How does a small helical protein grip a surface that mixes oily and aromatic side chains with charged groups and exposed backbone? Covering the oily parts is favorable, but each polar group taken out of water needs a new partner. This is the problem posed by the MATH domain of the Arabidopsis thaliana protein At3g44790.

Target: YEKFTWVIKNFSSLQSKYINSDKFVIGGCKWFLKGYQNANYLSLFLMVATSKTLPCGWRRYTRFRLTVVNQLSDELSQQRETETWFDQNVVLSGNRHMISLTKLNAKKGGFLVNNEVKIVVEV

Starting minibinder, 82 residues: SGAQADRIKNMLLALIDDEDFKKKMKDNGSSEKDFEKFVDDVMDVVKEDDPKKLLRKAPPVIRKVAKVDPDAGKRLAKVLNQ

Structure prediction before any mutation:
Amino acid sequence: YEKFTWVIKNFSSLQSKYINSDKFVIGGCKWFLKGYQNANYLSLFLMVATSKTLPCGWRRYTRFRLTVVNQLSDELSQQRETETWFDQNVVLSGNRHMISLTKLNAKKGGFLVNNEVKIVVEV
Amino acid sequence: SGAQADRIKNMLLALIDDEDFKKKMKDNGSSEKDFEKFVDDVMDVVKEDDPKKLLRKAPPVIRKVAKVDPDAGKRLAKVLNQ
Repeated sequence: YEKFTWVIKNFSSLQSKYINSDKFVIGGCKWFLKGYQNANYLSLFLMVATSKTLPCGWRRYTRFRLTVVNQLSDELSQQRETETWFDQNVVLSGNRHMISLTKLNAKKGGFLVNNEVKIVVEV
Repeated sequence: SGAQADRIKNMLLALIDDEDFKKKMKDNGSSEKDFEKFVDDVMDVVKEDDPKKLLRKAPPVIRKVAKVDPDAGKRLAKVLNQ
């Protein structure tokens, strides 16, 4: 596994329900993470960063694991494993209901610490 | 079809990351809150796993795109109607 860690700073002060991580390279491919908040859930997705420049017929089978880290207790971390064929048409994969916002924002719940949320993807 | 739904997904996701489209929305009188609503609408469509449901949800969002960027709206409508 290769690993990327995304720390979302100033989480309660975000002006947008939609946020992207920095780009990162794993397995020779460039990616980024998308986070999205609706009224009830945080969604998390893995995105192919170079989808507009990919050659016709490009495909990549990818097994990956997304984790919302519990910063007080690793055992409470919320983790989902997914596998997808990425190609020019399928550039996004992940979890629409990664963690409820109630759980994410819970006082002393361990997911939101110092106004930061920590996300890990392992590819 | 599943391929049709995937193309709609990609095209809509490209628009929410497109600074040129975001500028066109602002020039068209849309606030930052209006853009966030548009992002919500796109994500609701894109997160749909069932291709038939996705394609049923797409037309209202495509119409919003067409008001801001008629060429982008036409490209989306062409895929939707294939």

All structures and binding outcomes here are computed, not measured. Mutations are always in the binder. Each mutant is built on and compared with the baseline, the best design so far, which changes only where stated.

Good or bad for binding: K9->F/K47->R/P59->V/K74->A? Only K47, in helix 3, has steady contacts, touching target Y36, F45 and R96 and hydrogen-bonding to S43.

Prediction: Very good, and this becomes the baseline. The pose shifts. F9, in helix 1, lies against target F45, L92 and R96, while R47 bonds to the backbone of target K17 and Q37. Both burial and hydrogen bonding may help, but neither is isolated.

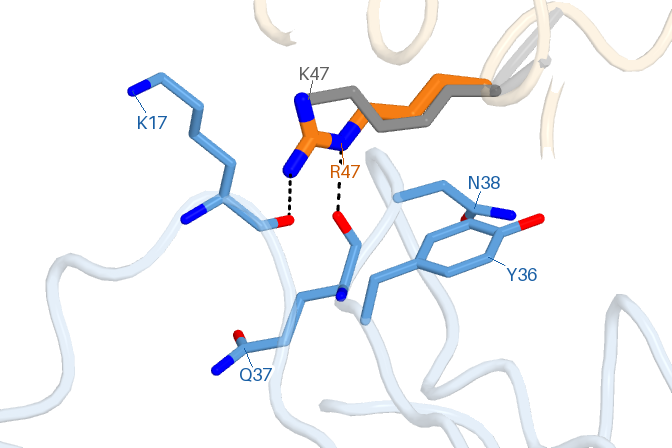
K47->R, with the old binder overlaid on the new pose: old side chain gray, new orange, and target K17, Y36, Q37 and N38 blue. Only one of the repeated predictions is pictured each time, with dashes for its possible hydrogen bonds; only those that persist from model to model count as bonds in the text.

Is the interaction likely to be reinforced by A5->S/N10->K/S30->Y? Only N10 engages the target, bonding to its backbone at V91 and L92.

Prediction: No, likely left as is. K10 merely rests on target L92; new packing by binder L13 may compensate.

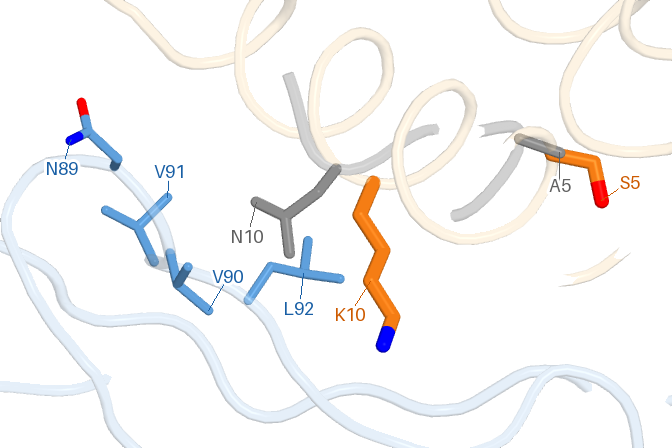
N10->K and A5->S, with target N89, V90, V91 and L92.

Will the target be bound less tightly after D41->E/E48->T? D41 has no steady partner, and loop residue E48 grazes target R96.

Prediction: No, about equally tightly. The T48 backbone bonds to target R96, but binder N10 loses a hydrogen bond, perhaps an even trade.

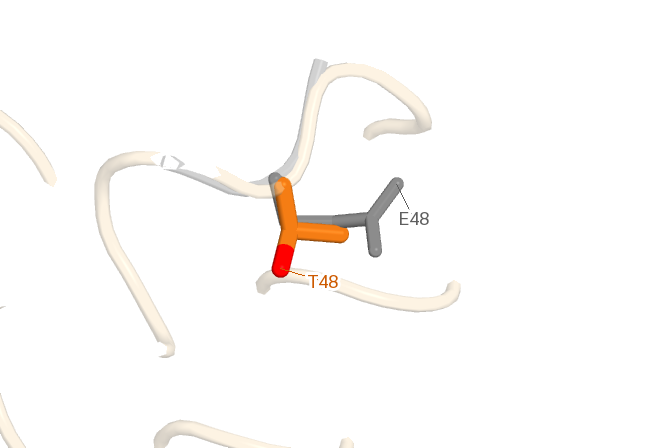
Close-up of E48->T.

What's the likely effect of D18->F/R47->L/D49->N? The two loop aspartates form salt bridges with target K52 and R96 respectively, and R47 bonds to target backbone.

Prediction: Likely a large loss in binding, with no reliable pose. Removing three polar anchors together is a plausible cause.

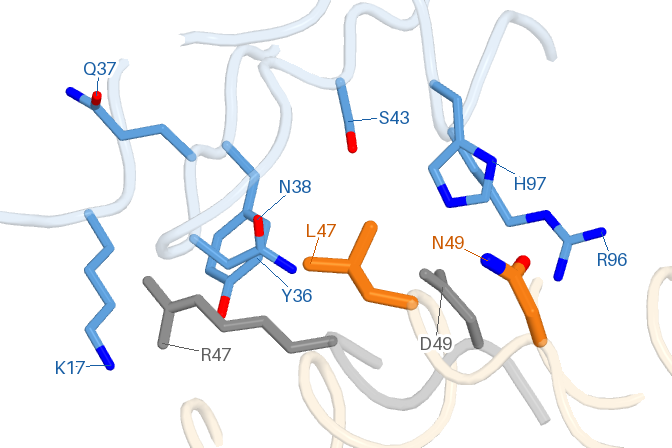
R47->L and D49->N, with target K17, Y36, Q37, R96 and H97.

Is G2->E/F9->T/V46->A worth making? G2 has no steady contact, F9 meets target F45, L92 and R96, and the V46 backbone bonds to that arginine.

Prediction: Not for binding; no change is expected. T9 keeps only target R96, and A46 engages target Y36. New salt bridges from binder E2 and D6 to target R96 may offset the lost ring.

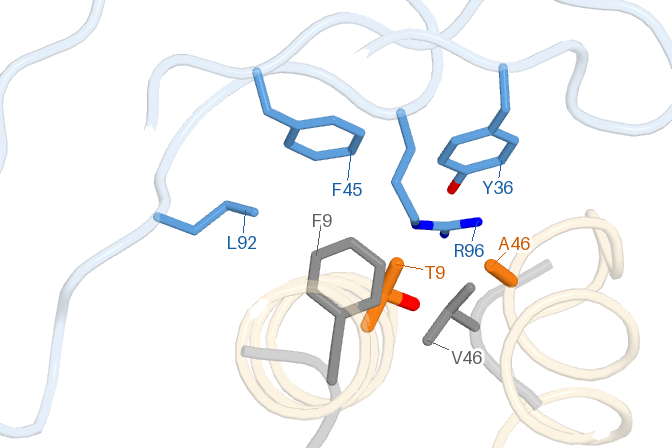
F9->T and V46->A, with target Y36, F45, L92 and R96.

Good or bad for binding: M11->Q/S30->A/E48->T? M11 brushes target N89, E48 brushes target R96, and S30 has no steady partner.

Prediction: Slightly good, and all three are carried forward. The T48 backbone bonds to target R96, this time at no cost to binder N10, which may explain the edge.

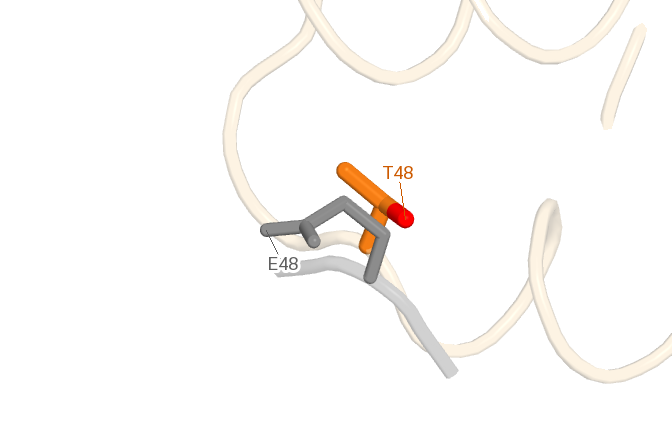
Close-up of E48->T.

Is the interaction likely to be reinforced by Q11->S/E36->W/M43->I/R47->Y? Q11 grazes target N89. In helix 3, E36 pairs with target K17, M43 touches target Y18 and Y36, and R47 bonds to target backbone.

Prediction: No, likely badly undermined. Y47 finds new hydrogen bonds, but W36 cannot form the salt bridge, I43 loses target Y18, and binder F9 leaves target F45 and L92. The new shapes may fit poorly.

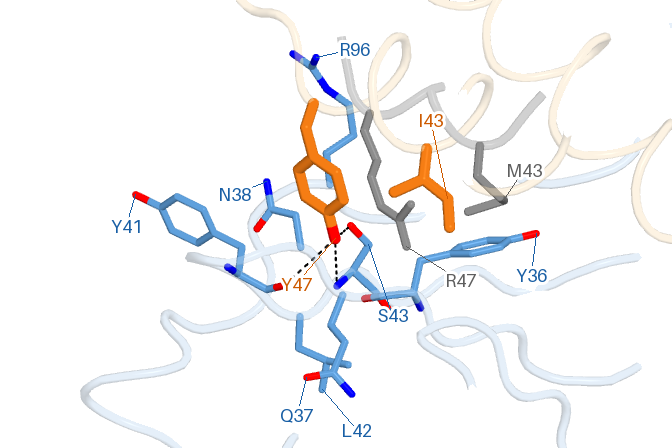
R47->Y and M43->I, with target Y36, Q37, N38, Y41 and S43.

Will the target be bound less tightly after R7->D/N10->E? R7 leans on target N89, and N10 bonds to the same loop.

Prediction: Yes, less tightly. D7 loses contact, while E10 bonds to the backbone of target G94 and sits against F45 and L92. A charge beside these oily groups may be costly.

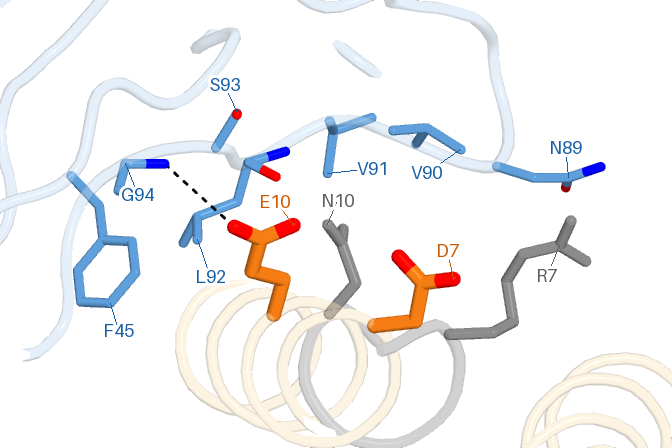
N10->E and R7->D, with target F45, N89, L92 and G94.

What's the likely effect of A14->V/D40->E/T48->E? A14 skims target M47, V91 and L92, D40 pairs with target K17, and T48 bonds to target R96.

Prediction: Likely a slight loss in binding. V14 adds little contact and E40 keeps the salt bridge. Binder positions 10 and 48 lose hydrogen bonds, possibly explaining the dip.

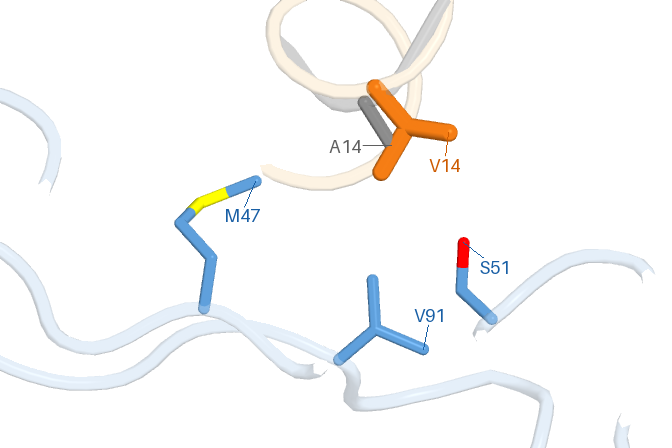
A14->V, with target M47, S51 and V91.

Is Q11->M/R47->K/T48->E worth making? Q11 grazes target N89, R47 bonds to the backbone of target K17 and Q37, and T48 bonds to target R96.

Prediction: Not for binding; no change is expected. E48 loses its hydrogen bond, but K47 still reaches target Y36, Q37 and N38, suggesting that lysine can stand in for arginine.

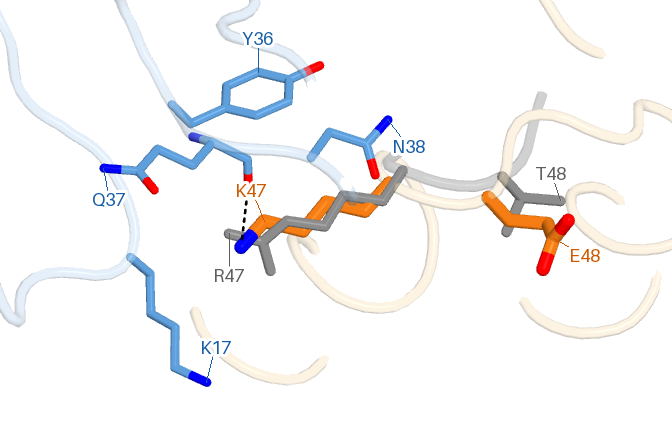
R47->K and T48->E, with target K17, Y36, Q37 and N38.

Good or bad for binding: M43->I/R47->N? M43 spans target Y18 and Y36, and R47 also lies along that second tyrosine.

Prediction: Very bad. N47 bonds to target backbone and I43 touches target K17 and Y18, but neither covers target Y36. Both mutants containing I43 fare badly, hinting that flexible methionine fits better, although both also alter position 47.

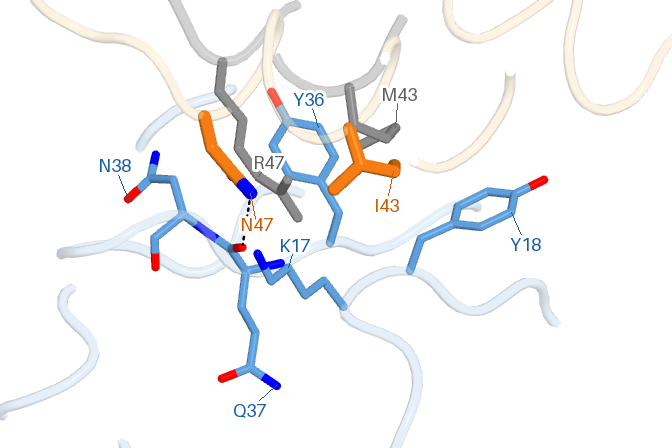
R47->N and M43->I, with target K17, Y18, Y36, Q37 and N38.

Is the interaction likely to be reinforced by R7->H/L13->Y? R7 touches target N89, and L13, also in helix 1, touches target K34 and L92.

Prediction: Yes, likely slightly reinforced, and this becomes the baseline. Both positions keep their contacts. Y13 adds packing against target Y36 and F45 and hydrogen bonds with K34 and G35. A ring with a polar tip plausibly suits these strands.

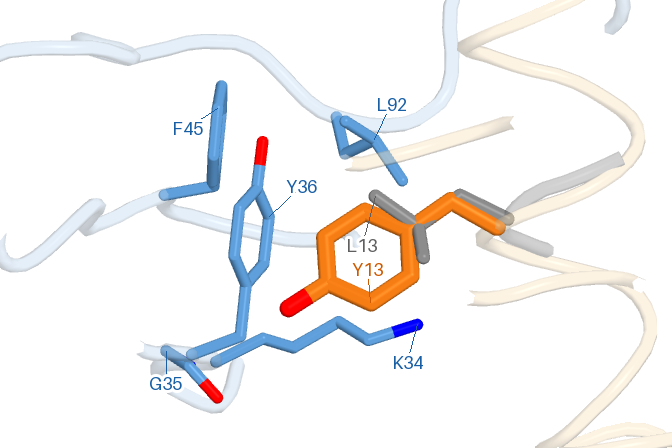
L13->Y, with target K34, G35, Y36, F45 and L92.

Will the target be bound less tightly after Y13->L/V46->A/A77->E? Y13 lies across the target's strands, V46 engages target Y36 and R96, and A77 has no steady partner.

Prediction: No, about equally tightly. L13 keeps only target L92, and A46 only target R96. New hydrogen bonds from binder Q11 and I16 may compensate, so the tyrosine appears dispensable.

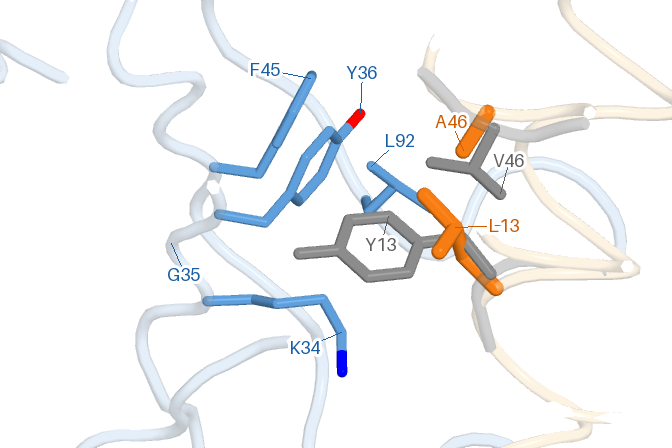
Y13->L and V46->A, with target K34, G35, Y36, F45 and L92.

What's the likely effect of H7->E/N10->K/R47->A/L80->Q? H7 and N10 hold the target loop from N89 to L92, R47 rests on target Y36, and L80 has no steady contact.

Prediction: Likely a loss in binding. E7 disengages, K10 lacks the hydrogen bonds, and A47 scarcely reaches the target. Since K10 is tolerated in an earlier mutant, the other mutations seem likelier causes.

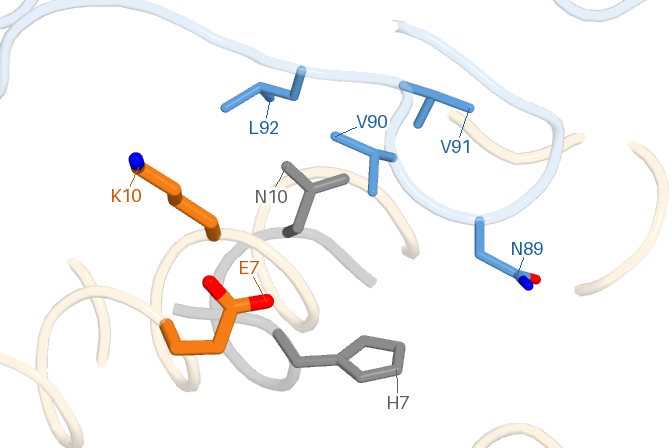
N10->K and H7->E, with target N89, V90, V91 and L92.

Is D18->Q/T48->D worth making? D18 forms a salt bridge with target K52, and the T48 backbone bonds to target R96.

Prediction: Probably not; binding is expected to fall. D48 keeps the backbone bond, whereas Q18 moves to target V91. The lost charge pair is the likelier cause.

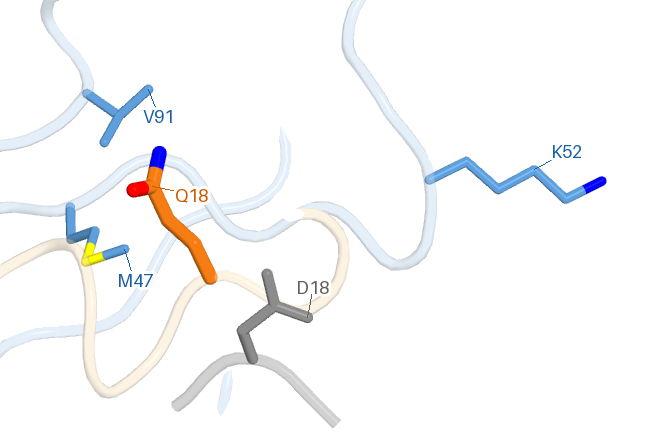
D18->Q, with target M47, K52 and V91.

Good or bad for binding: H7->N/D18->W? H7 touches target N89, and D18 pairs with target K52.

Prediction: Very bad. No dependable pose emerges, so contacts cannot explain it, but a bulky neutral ring is presumably a poor substitute for the acid.

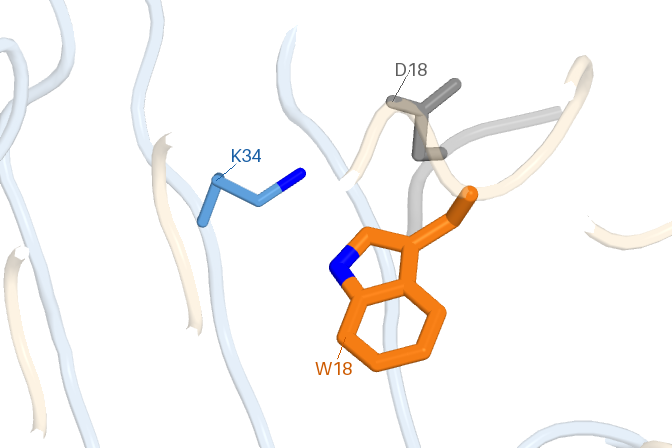
D18->W, with target K34 and the old binder overlaid on the new pose.

Is the interaction likely to be reinforced by F9->T/D17->F? F9 meets target F45, L92 and R96. D17, in helix 1, pairs with target K34, bonds to N20 and touches F32.

Prediction: No, likely severely undermined, leaving the pose uncertain. T9 is tolerated in an earlier mutant, so suspicion falls on losing the polar network of D17, though the backgrounds differ.

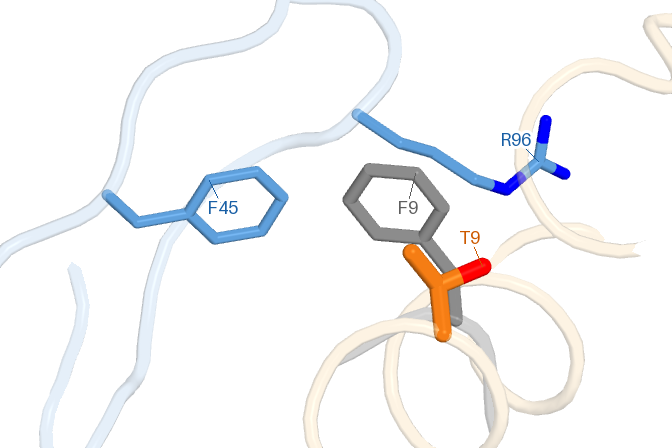
F9->T, with target F45 and R96 and the old binder overlaid on the new pose.

Will the target be bound less tightly after Q11->I/D20->E? Q11 bonds to the backbone of target N89, and D20, in helix 2, pairs with target K52.

Prediction: No, about equally tightly. E20 preserves the salt bridge. I11 loses contact, but binder R75 picks up target N89, perhaps filling the gap.

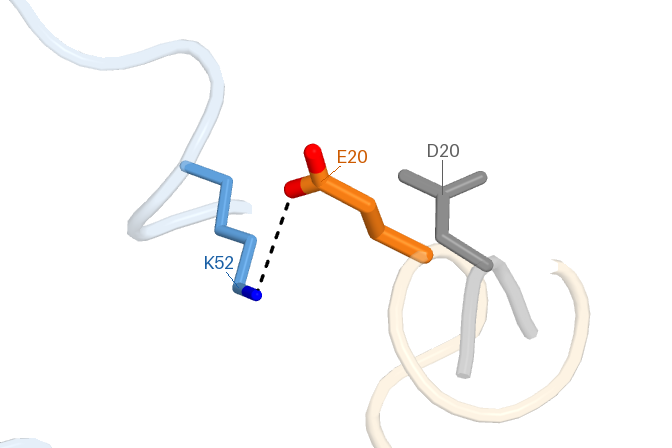
D20->E, with target K52.

The best design, predicted to bind far better than the start, carries R7->H/K9->F/M11->Q/L13->Y/S30->A/K47->R/E48->T/P59->V/K74->A.

Its sequence: SGAQADHIFNQLYALIDDEDFKKKMKDNGASEKDFEKFVDDVMDVVRTDDPKKLLRKAVPVIRKVAKVDPDAGARLAKVLNQ

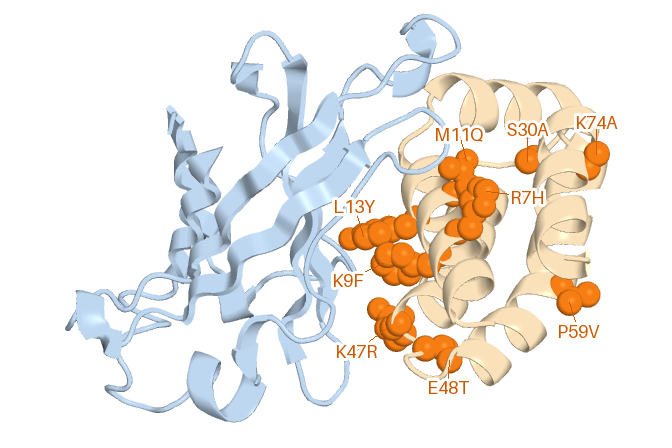
The final complex, with the target pale blue, the binder pale orange and side chains that differ from the start as orange spheres.

What does this target want from a binder? The predictions favor a hydrophobic center ringed by acids. Binder F9 and Y13 together cover target Y36, F45 and L92, although either ring can go when other mutations accompany the change. Long, flexible side chains suit helix 3: methionine at 43 across target Y18 and Y36, and arginine or lysine at 47. Binder N10 and T48 add hydrogen bonds that appear replaceable.

Around this center, binder D17 pairs with target K34, D18 and D20 with target K52, D40 with target K17, and D49 with target R96. Glutamate also keeps the pairing at 20 and 40. Because the mutations come in groups, individual blame is inferred, but the predictions disfavor removing the acid at 17 or 18, especially for an aromatic ring, placing an acid at 7, putting isoleucine at 43, and replacing the long basic side chain at 47 with a neutral one.